The target is hydroxyisourate hydrolase from Eurotiomycetes.

Target sequence: MALESTNSEQLGRITDRLGLYQNQLRGSDSHSSSIPTTSSATAPAATAATMSRDPITCHVLNTLSGTPAANLRVTLTLLSGPDTVQSPLTYTATTDADGRVKNWTPLVGHSATVPAVLSALPTPDSKTNWSVRFEVGPWYEAQGVESFWPEVEVKFTVKGRGREGEEGWRHYHVPVLLGPWNYSTYRGS

Starting minibinder sequence: MLKKLTLDEIMEKARELYEEHKDEGIELFFVTFNYNPETDTIIVNIIMDNEDDDLRVLGQFELQ

Predicted starting complex, target first:
Amino acid sequence: MALESTNSEQLGRITDRLGLYQNQLRGSDSHSSSIPTTSSATAPAATAATMSRDPITCHVLNTLSGTPAANLRVTLTLLSGPDTVQSPLTYTATTDADGRVKNWTPLVGHSATVPAVLSALPTPDSKTNWSVRFEVGPWYEAQGVESFWPEVEVKFTVKGRGREGEEGWRHYHVPVLLGPWNYSTYRGS
Amino acid sequence: MLKKLTLDEIMEKARELYEEHKDEGIELFFVTFNYNPETDTIIVNIIMDNEDDDLRVLGQFELQ
């Protein structure tokens, strides 16, 4: 039973699915005002040197299965920036077993890595606009699931330049709670 | 087969999972309700995103 027909209060909360997503998005924004619980014991030592990540990353969960969205093709595009920036530039990746993209590969026709593009920006406060596009339609269809979305695209602004440790460097993370009929995204840490 | 829980049971499970994981630096904690029109069911995910960008489903249930 999709909805419990005898619980009108429960049904009312469930049928407002857009409201639930909007409240979650507002909660995410309000969460920036919440005190995160810092765990001092959780620093795993092992992966930083071999797993250097690009300053733009994303992470996808499949809310239908409750698992990471592994093996999902993703395209990152530099849309615009200061006049000294060549745009558009396009990159590809595939999510790993944990549903993450940590590094981007330039699409054929250019060789500028994301760190290199950001290192070439004129000031530490330079802004660039990007999109990530998730090929969710084919991904769900390969699992026998019909998706309302042929793709999901999220646009965002990056402020900063350089490599970790340089003035102006920042990391930007784009998490997606993916479903075949709804999705949510927000700015991660 | 997903375990079927009432809304009250889902809320109690969410509180338990929050307390169990609060030392991991929780930044965001979600309960999502996703309608599956093919099975006429509602899937409930309890999700944590923490300071280490560790986005995980802590529990998945069907709404009863």

All structures and binding outcomes here are computed predictions, not measurements.

## F30S and I47W

In the computational model, do the binder substitutions F30S and I47W tighten or loosen the complex?

They loosen it. The first strand loses an aromatic ring and the second gains a bulky one, but neither this design nor the starting sequence docks reliably, so contacts cannot explain the result.

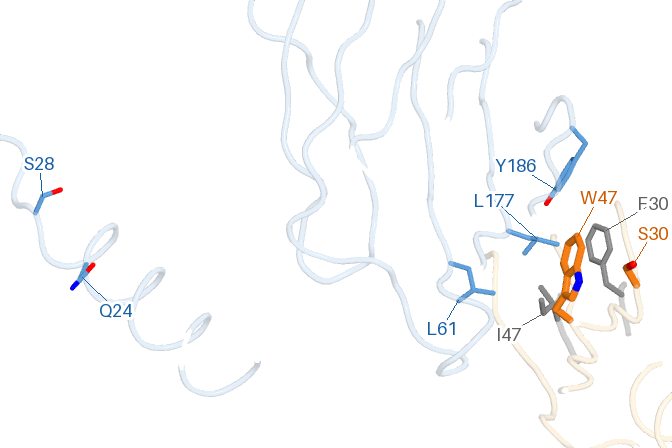
F30S and I47W near target L61, L177 and Y186, with old side chains gray, new ones orange and target residues blue. In every panel, a dashed line is a polar contact in that particular model; the text goes by what most predictions agree on, which may be fewer bonds.

## L55Y

Is it correct to say that L55Y outperforms the parent sequence, the best so far, in predicted binding?

No, it underperforms. A loop leucine becomes a larger, more polar aromatic, and the binder still has no dependable placement from which to read a cause.

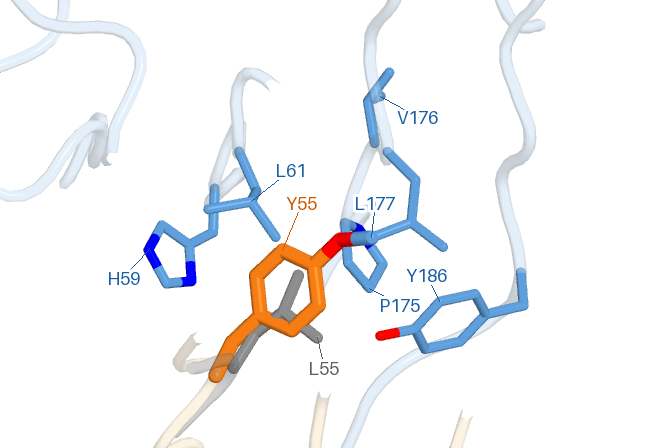
L55Y near target H59, L61 and L177.

## T6H and N45Y

Is the design with T6H and N45Y predicted to be a stronger or weaker binder than the parent sequence?

Weaker. Rings replace small polar side chains in a loop and the second strand. Docking remains uncertain, and this pairing cannot separate their effects.

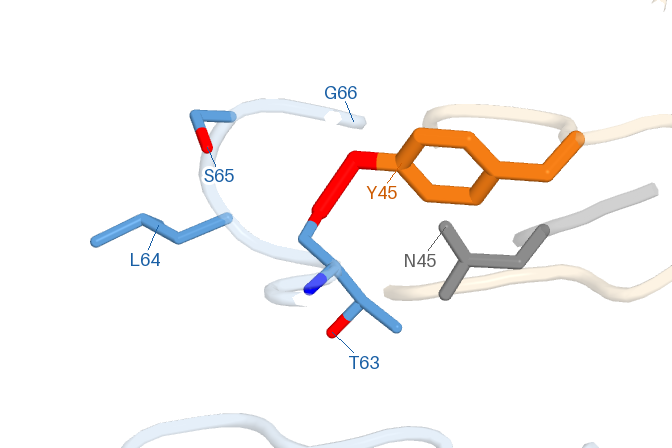
N45Y near target T63, L64, S65 and G66.

## N45Y alone

Would N45Y alone be expected to bind any differently from the parent sequence?

Yes, more weakly. Tyrosine is thus unfavorable even without T6H. Position 45 may prefer a small polar side chain, though there are no reliable contacts to confirm it.

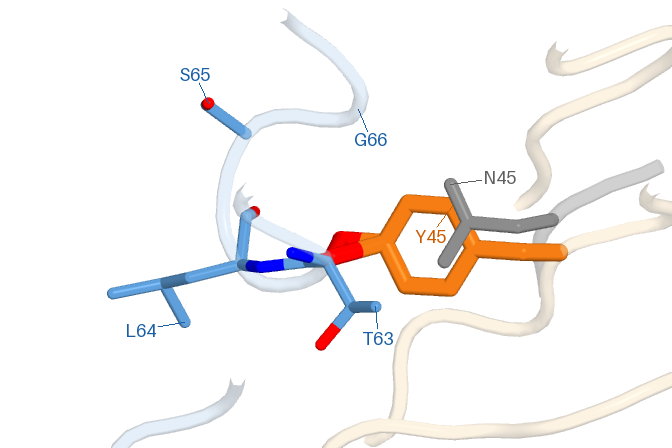
N45Y beside target residues T63 to G66.

## F33L and N45E

What is the best estimate of whether F33L with N45E strengthens, weakens or preserves binding?

Weakens, by this estimate. The first strand loses a ring and the second gains a negative charge. Without a settled pose the cause stays open, and the starting sequence remains the parent.

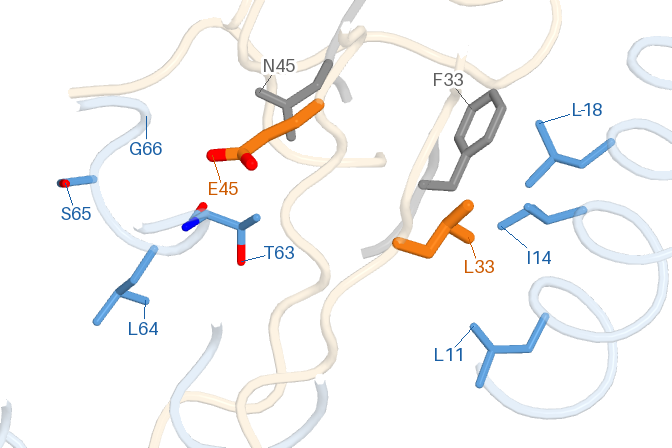
F33L and N45E with target L11, I14, L18 and T63 to G66.

## E27I

In the model, does E27I tighten or loosen the complex?

It tightens it greatly, and this design becomes the parent sequence. The binder now docks with confidence, yet I27, on its first strand, only grazes target S189. That contact hardly explains the gain. Removing a charge may help, or the beta-branched isoleucine may steady the strand.

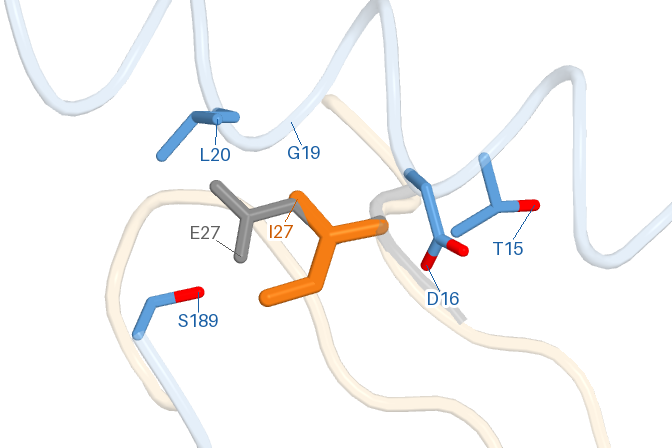
E27I near target D16, L20 and S189.

## I26W

Does I26W outperform the parent sequence in predicted binding?

No, it is about on par and is not kept. Neither side chain at this loop position holds a consistent target contact. The pose shifts and binder D53 gains a backbone hydrogen bond to target H59, without net benefit.

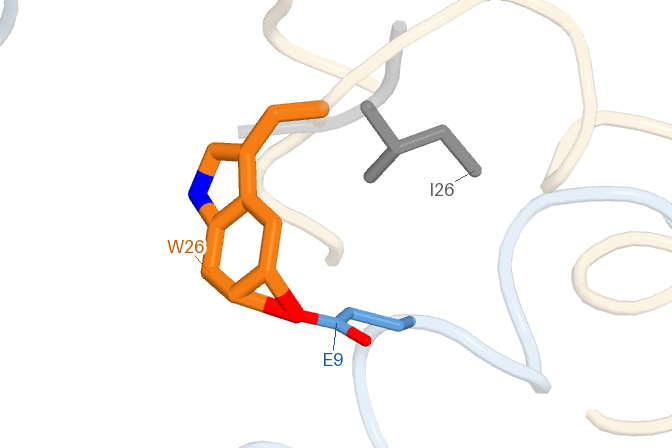
I26W with target E9.

## L55Y and Q60H

Is the design with L55Y and Q60H a stronger or weaker binder in the model?

Weaker. Binder L55 rests against target H59, L61 and L177; tyrosine keeps these, adding P175 and a backbone hydrogen bond to H59. On the third strand, binder Q60 hydrogen-bonds to the target backbone at T63 and L64, whereas histidine bonds at L64 and S65 and lies against S65 and G66.

The pose shifts, bringing binder V57 onto target L61. The added contacts do not explain the loss, although L55Y also fared worse alone.

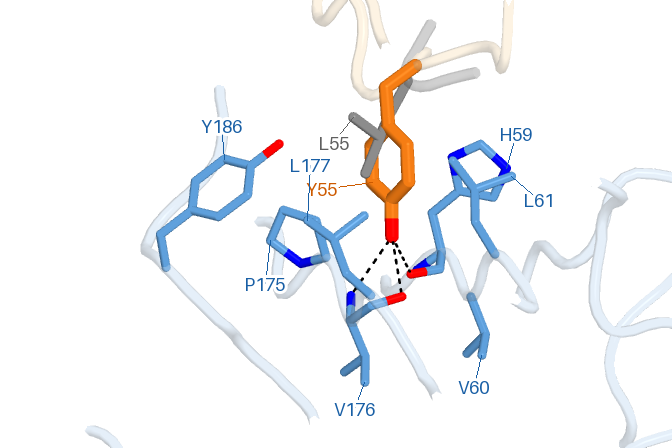
L55Y among target H59, L61, P175 and L177.

## I27H

Would I27H change the binder's predicted hold on the target?

No, essentially not, so I27 stays. In a shifted pose, histidine leans on target R26 instead of brushing S189. Since two such different side chains perform alike, the earlier gain may owe most to losing glutamate.

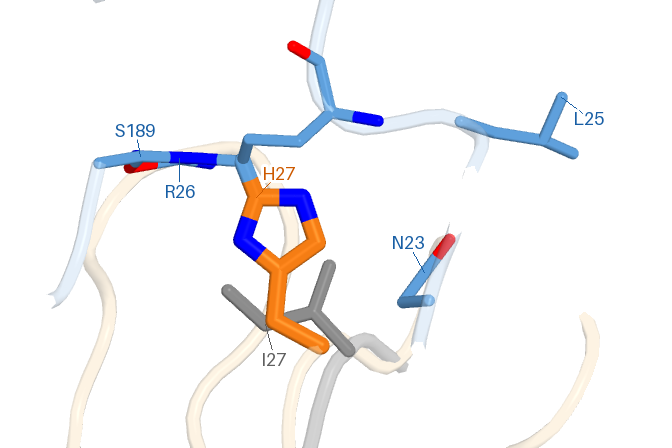
I27H near target R26 and S189.

## I26Q

By the best estimate, does I26Q strengthen, weaken or preserve binding?

It is predicted to weaken it. The pose moves and glutamine meets target L25, where isoleucine had no lasting partner. Because tryptophan is tolerated, this loop position may need hydrophobic character, perhaps to support the binder's own fold.

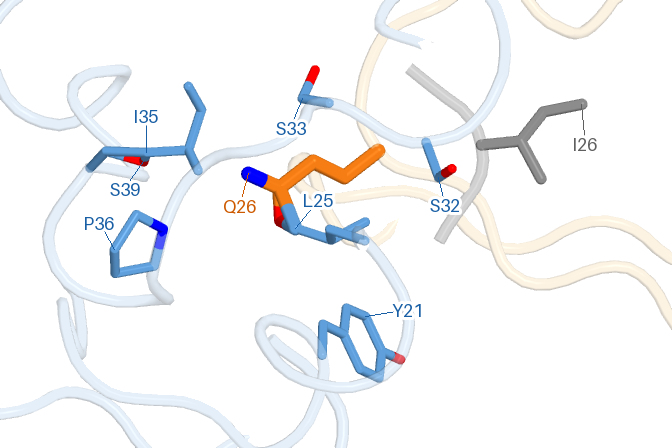
I26Q near target Y21 and L25.

## D49V and E51Y

Do D49V and E51Y tighten or loosen the modelled complex?

They loosen it severely. In the parent sequence, D49 on the second strand lightly touches target Y186, while loop residue E51 has no regular partner. With both acids replaced, reliable docking disappears. Those sparse contacts do not explain so large a loss, and neither substitution can be singled out.

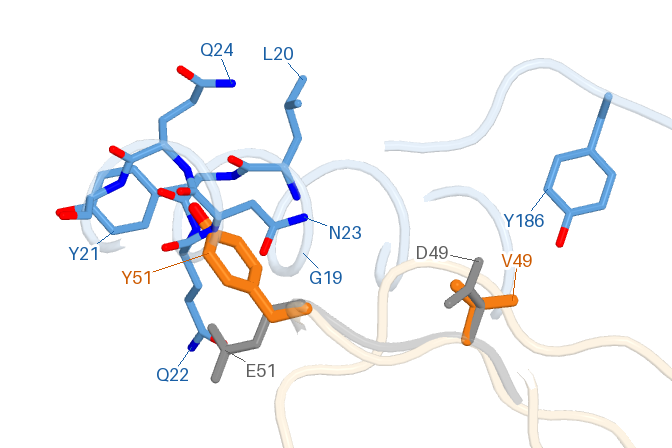
D49V and E51Y, laid onto the parent's pose, near target G19 to L25 and Y186.

## F30V and D53H

Is it fair to say that F30V with D53H outperforms the parent sequence in predicted binding?

Yes, by a wide margin, and both are carried forward. Binder F30 lies against target L177 and Y186, while the smaller valine just reaches L177. Loop residue D53 forms a salt bridge with target R53; histidine gives that up, keeps the backbone hydrogen bond to R100 and the packing against H173, and adds S189.

As the pose adjusts, binder I27 settles on target G188 and binder D49 on target Y186, while binder I43 leaves target L64. The pair may seat the binder better against the target's C-terminal end, but their contributions cannot be separated.

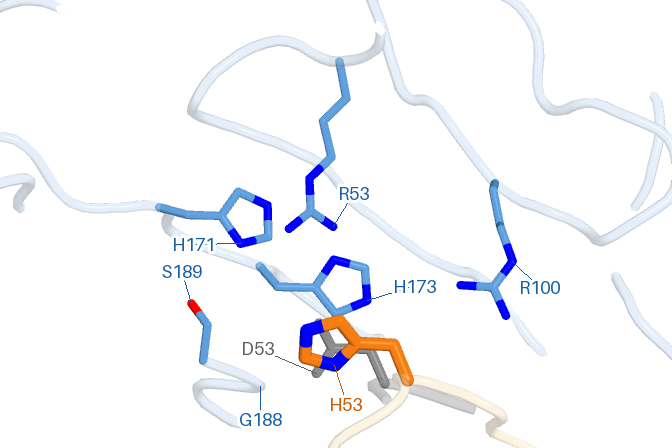
D53H near target R53, R100, H173 and S189.

## N36I and L55I

Is the design with N36I and L55I expected to bind more strongly or more weakly than the parent sequence?

Far more weakly. Binder N36, on the first strand, contacts target W181, and binder L55 covers target H59, L61 and L177. With both substituted, no trustworthy pose remains. Isoleucine's branching near the backbone may fit the leucine site poorly, though N36I could also be responsible.

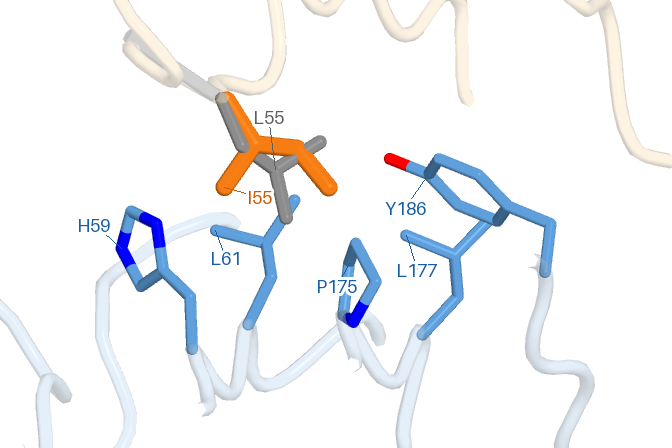
L55I, laid onto the parent's pose, near target H59, L61 and L177.

## T32H and N34L

Would T32H and N34L leave the binder binding any differently in the model?

Yes, more strongly, and both first-strand substitutions join the parent sequence. Binder H32 reaches target T63, where threonine had no consistent contact. Binder L34 trades asparagine's contact with target N182 for T63, L64 and W181. Covering this largely nonpolar patch plausibly outweighs binder E38 losing target W181 as the pose shifts, though neither substitution is tested alone.

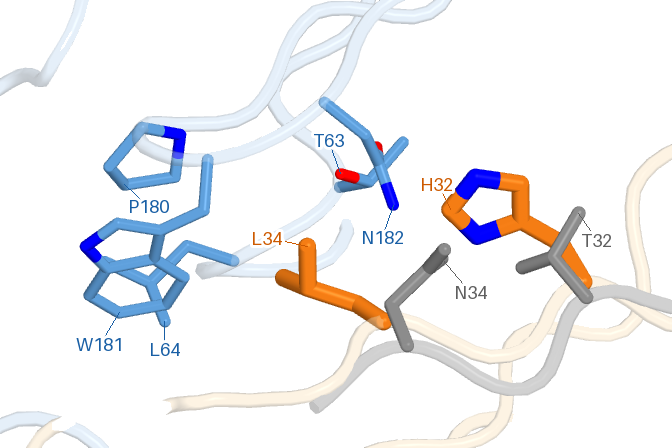
T32H and N34L near target T63, L64, W181 and N182.

## E38H and D49E

What is the best estimate for E38H with D49E: is binding strengthened, weakened or preserved?

Greatly weakened, by this estimate. Loop substitution E38H removes a negative charge near target E146 and adds packing and a hydrogen bond with target W181. Binder E49 keeps aspartate's hydrogen bond to target Y186 but loses the packing against it. The binder adopts a different pose, so the attractive local contacts may come at the expense of overall fit.

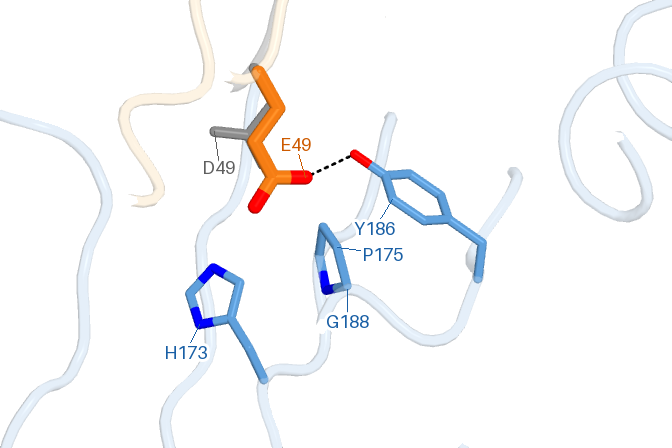
D49E near target H173, P175, Y186 and G188.

## V57L

In the computational model, does V57L tighten or loosen the complex?

It loosens it, so valine stays. On the third strand, binder V57 touches target L61 and G66; leucine retains only G66 in a shifted pose. The shorter, beta-branched valine probably fits this surface better.

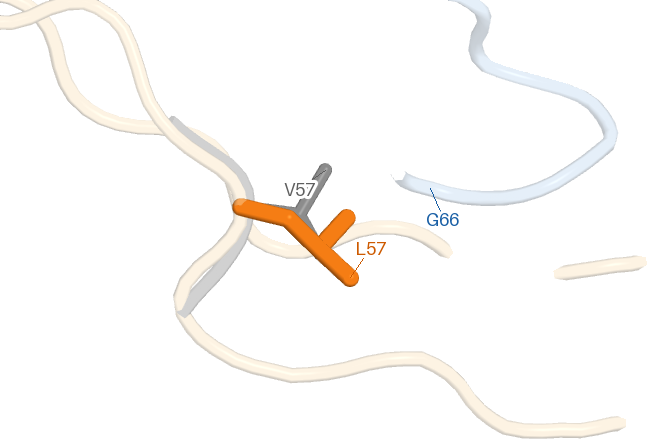
V57L beside target G66.

## What does this target want from a binder?

The best design carries E27I, F30V, T32H, N34L and D53H. Its interface is confidently modelled, and its predicted binding is far better than the starting sequence's.

Final sequence: MLKKLTLDEIMEKARELYEEHKDEGIILFVVHFLYNPETDTIIVNIIMDNEDHDLRVLGQFELQ

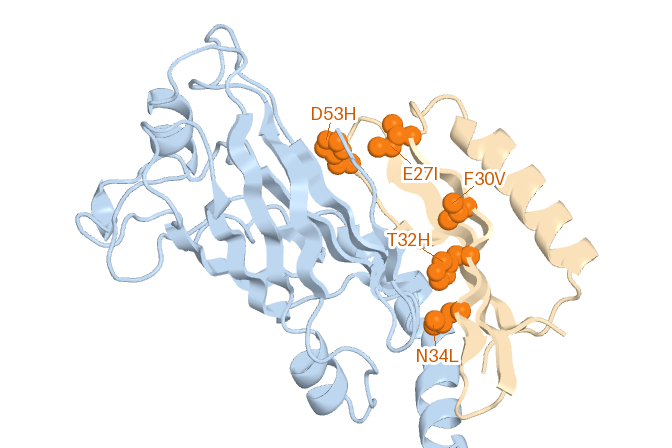
The final complex, with the target pale blue, the binder pale orange and the substituted side chains as orange spheres.

The predictions favor aliphatic side chains on two target patches. Binder I47, L55 and V57 gather around target L61, with neighboring contacts to H59, G66 and L177. Binder L34 covers target T63, L64 and W181, flanked by binder H32, N36 and P37.

Polar side chains complete the modelled interface. Binder N45 and Q60 hydrogen-bond to the target backbone around T63, and binder D49 to target Y186. Binder H53 rests on target H173 and S189, with hydrogen bonds to R100 and G188. The favored binder also has an uncharged residue at 27, a hydrophobic one at 26 and, alongside H53, a small valine at 30.

The predictions disfavor glutamate at binder position 27, glutamine at 26, tyrosine at 45 or 55, and leucine at 57. Replacing D49 or introducing L55I also looks risky, although that evidence comes only from paired substitutions. Extra contacts alone are a poor guide to predicted binding when the pose moves to make them.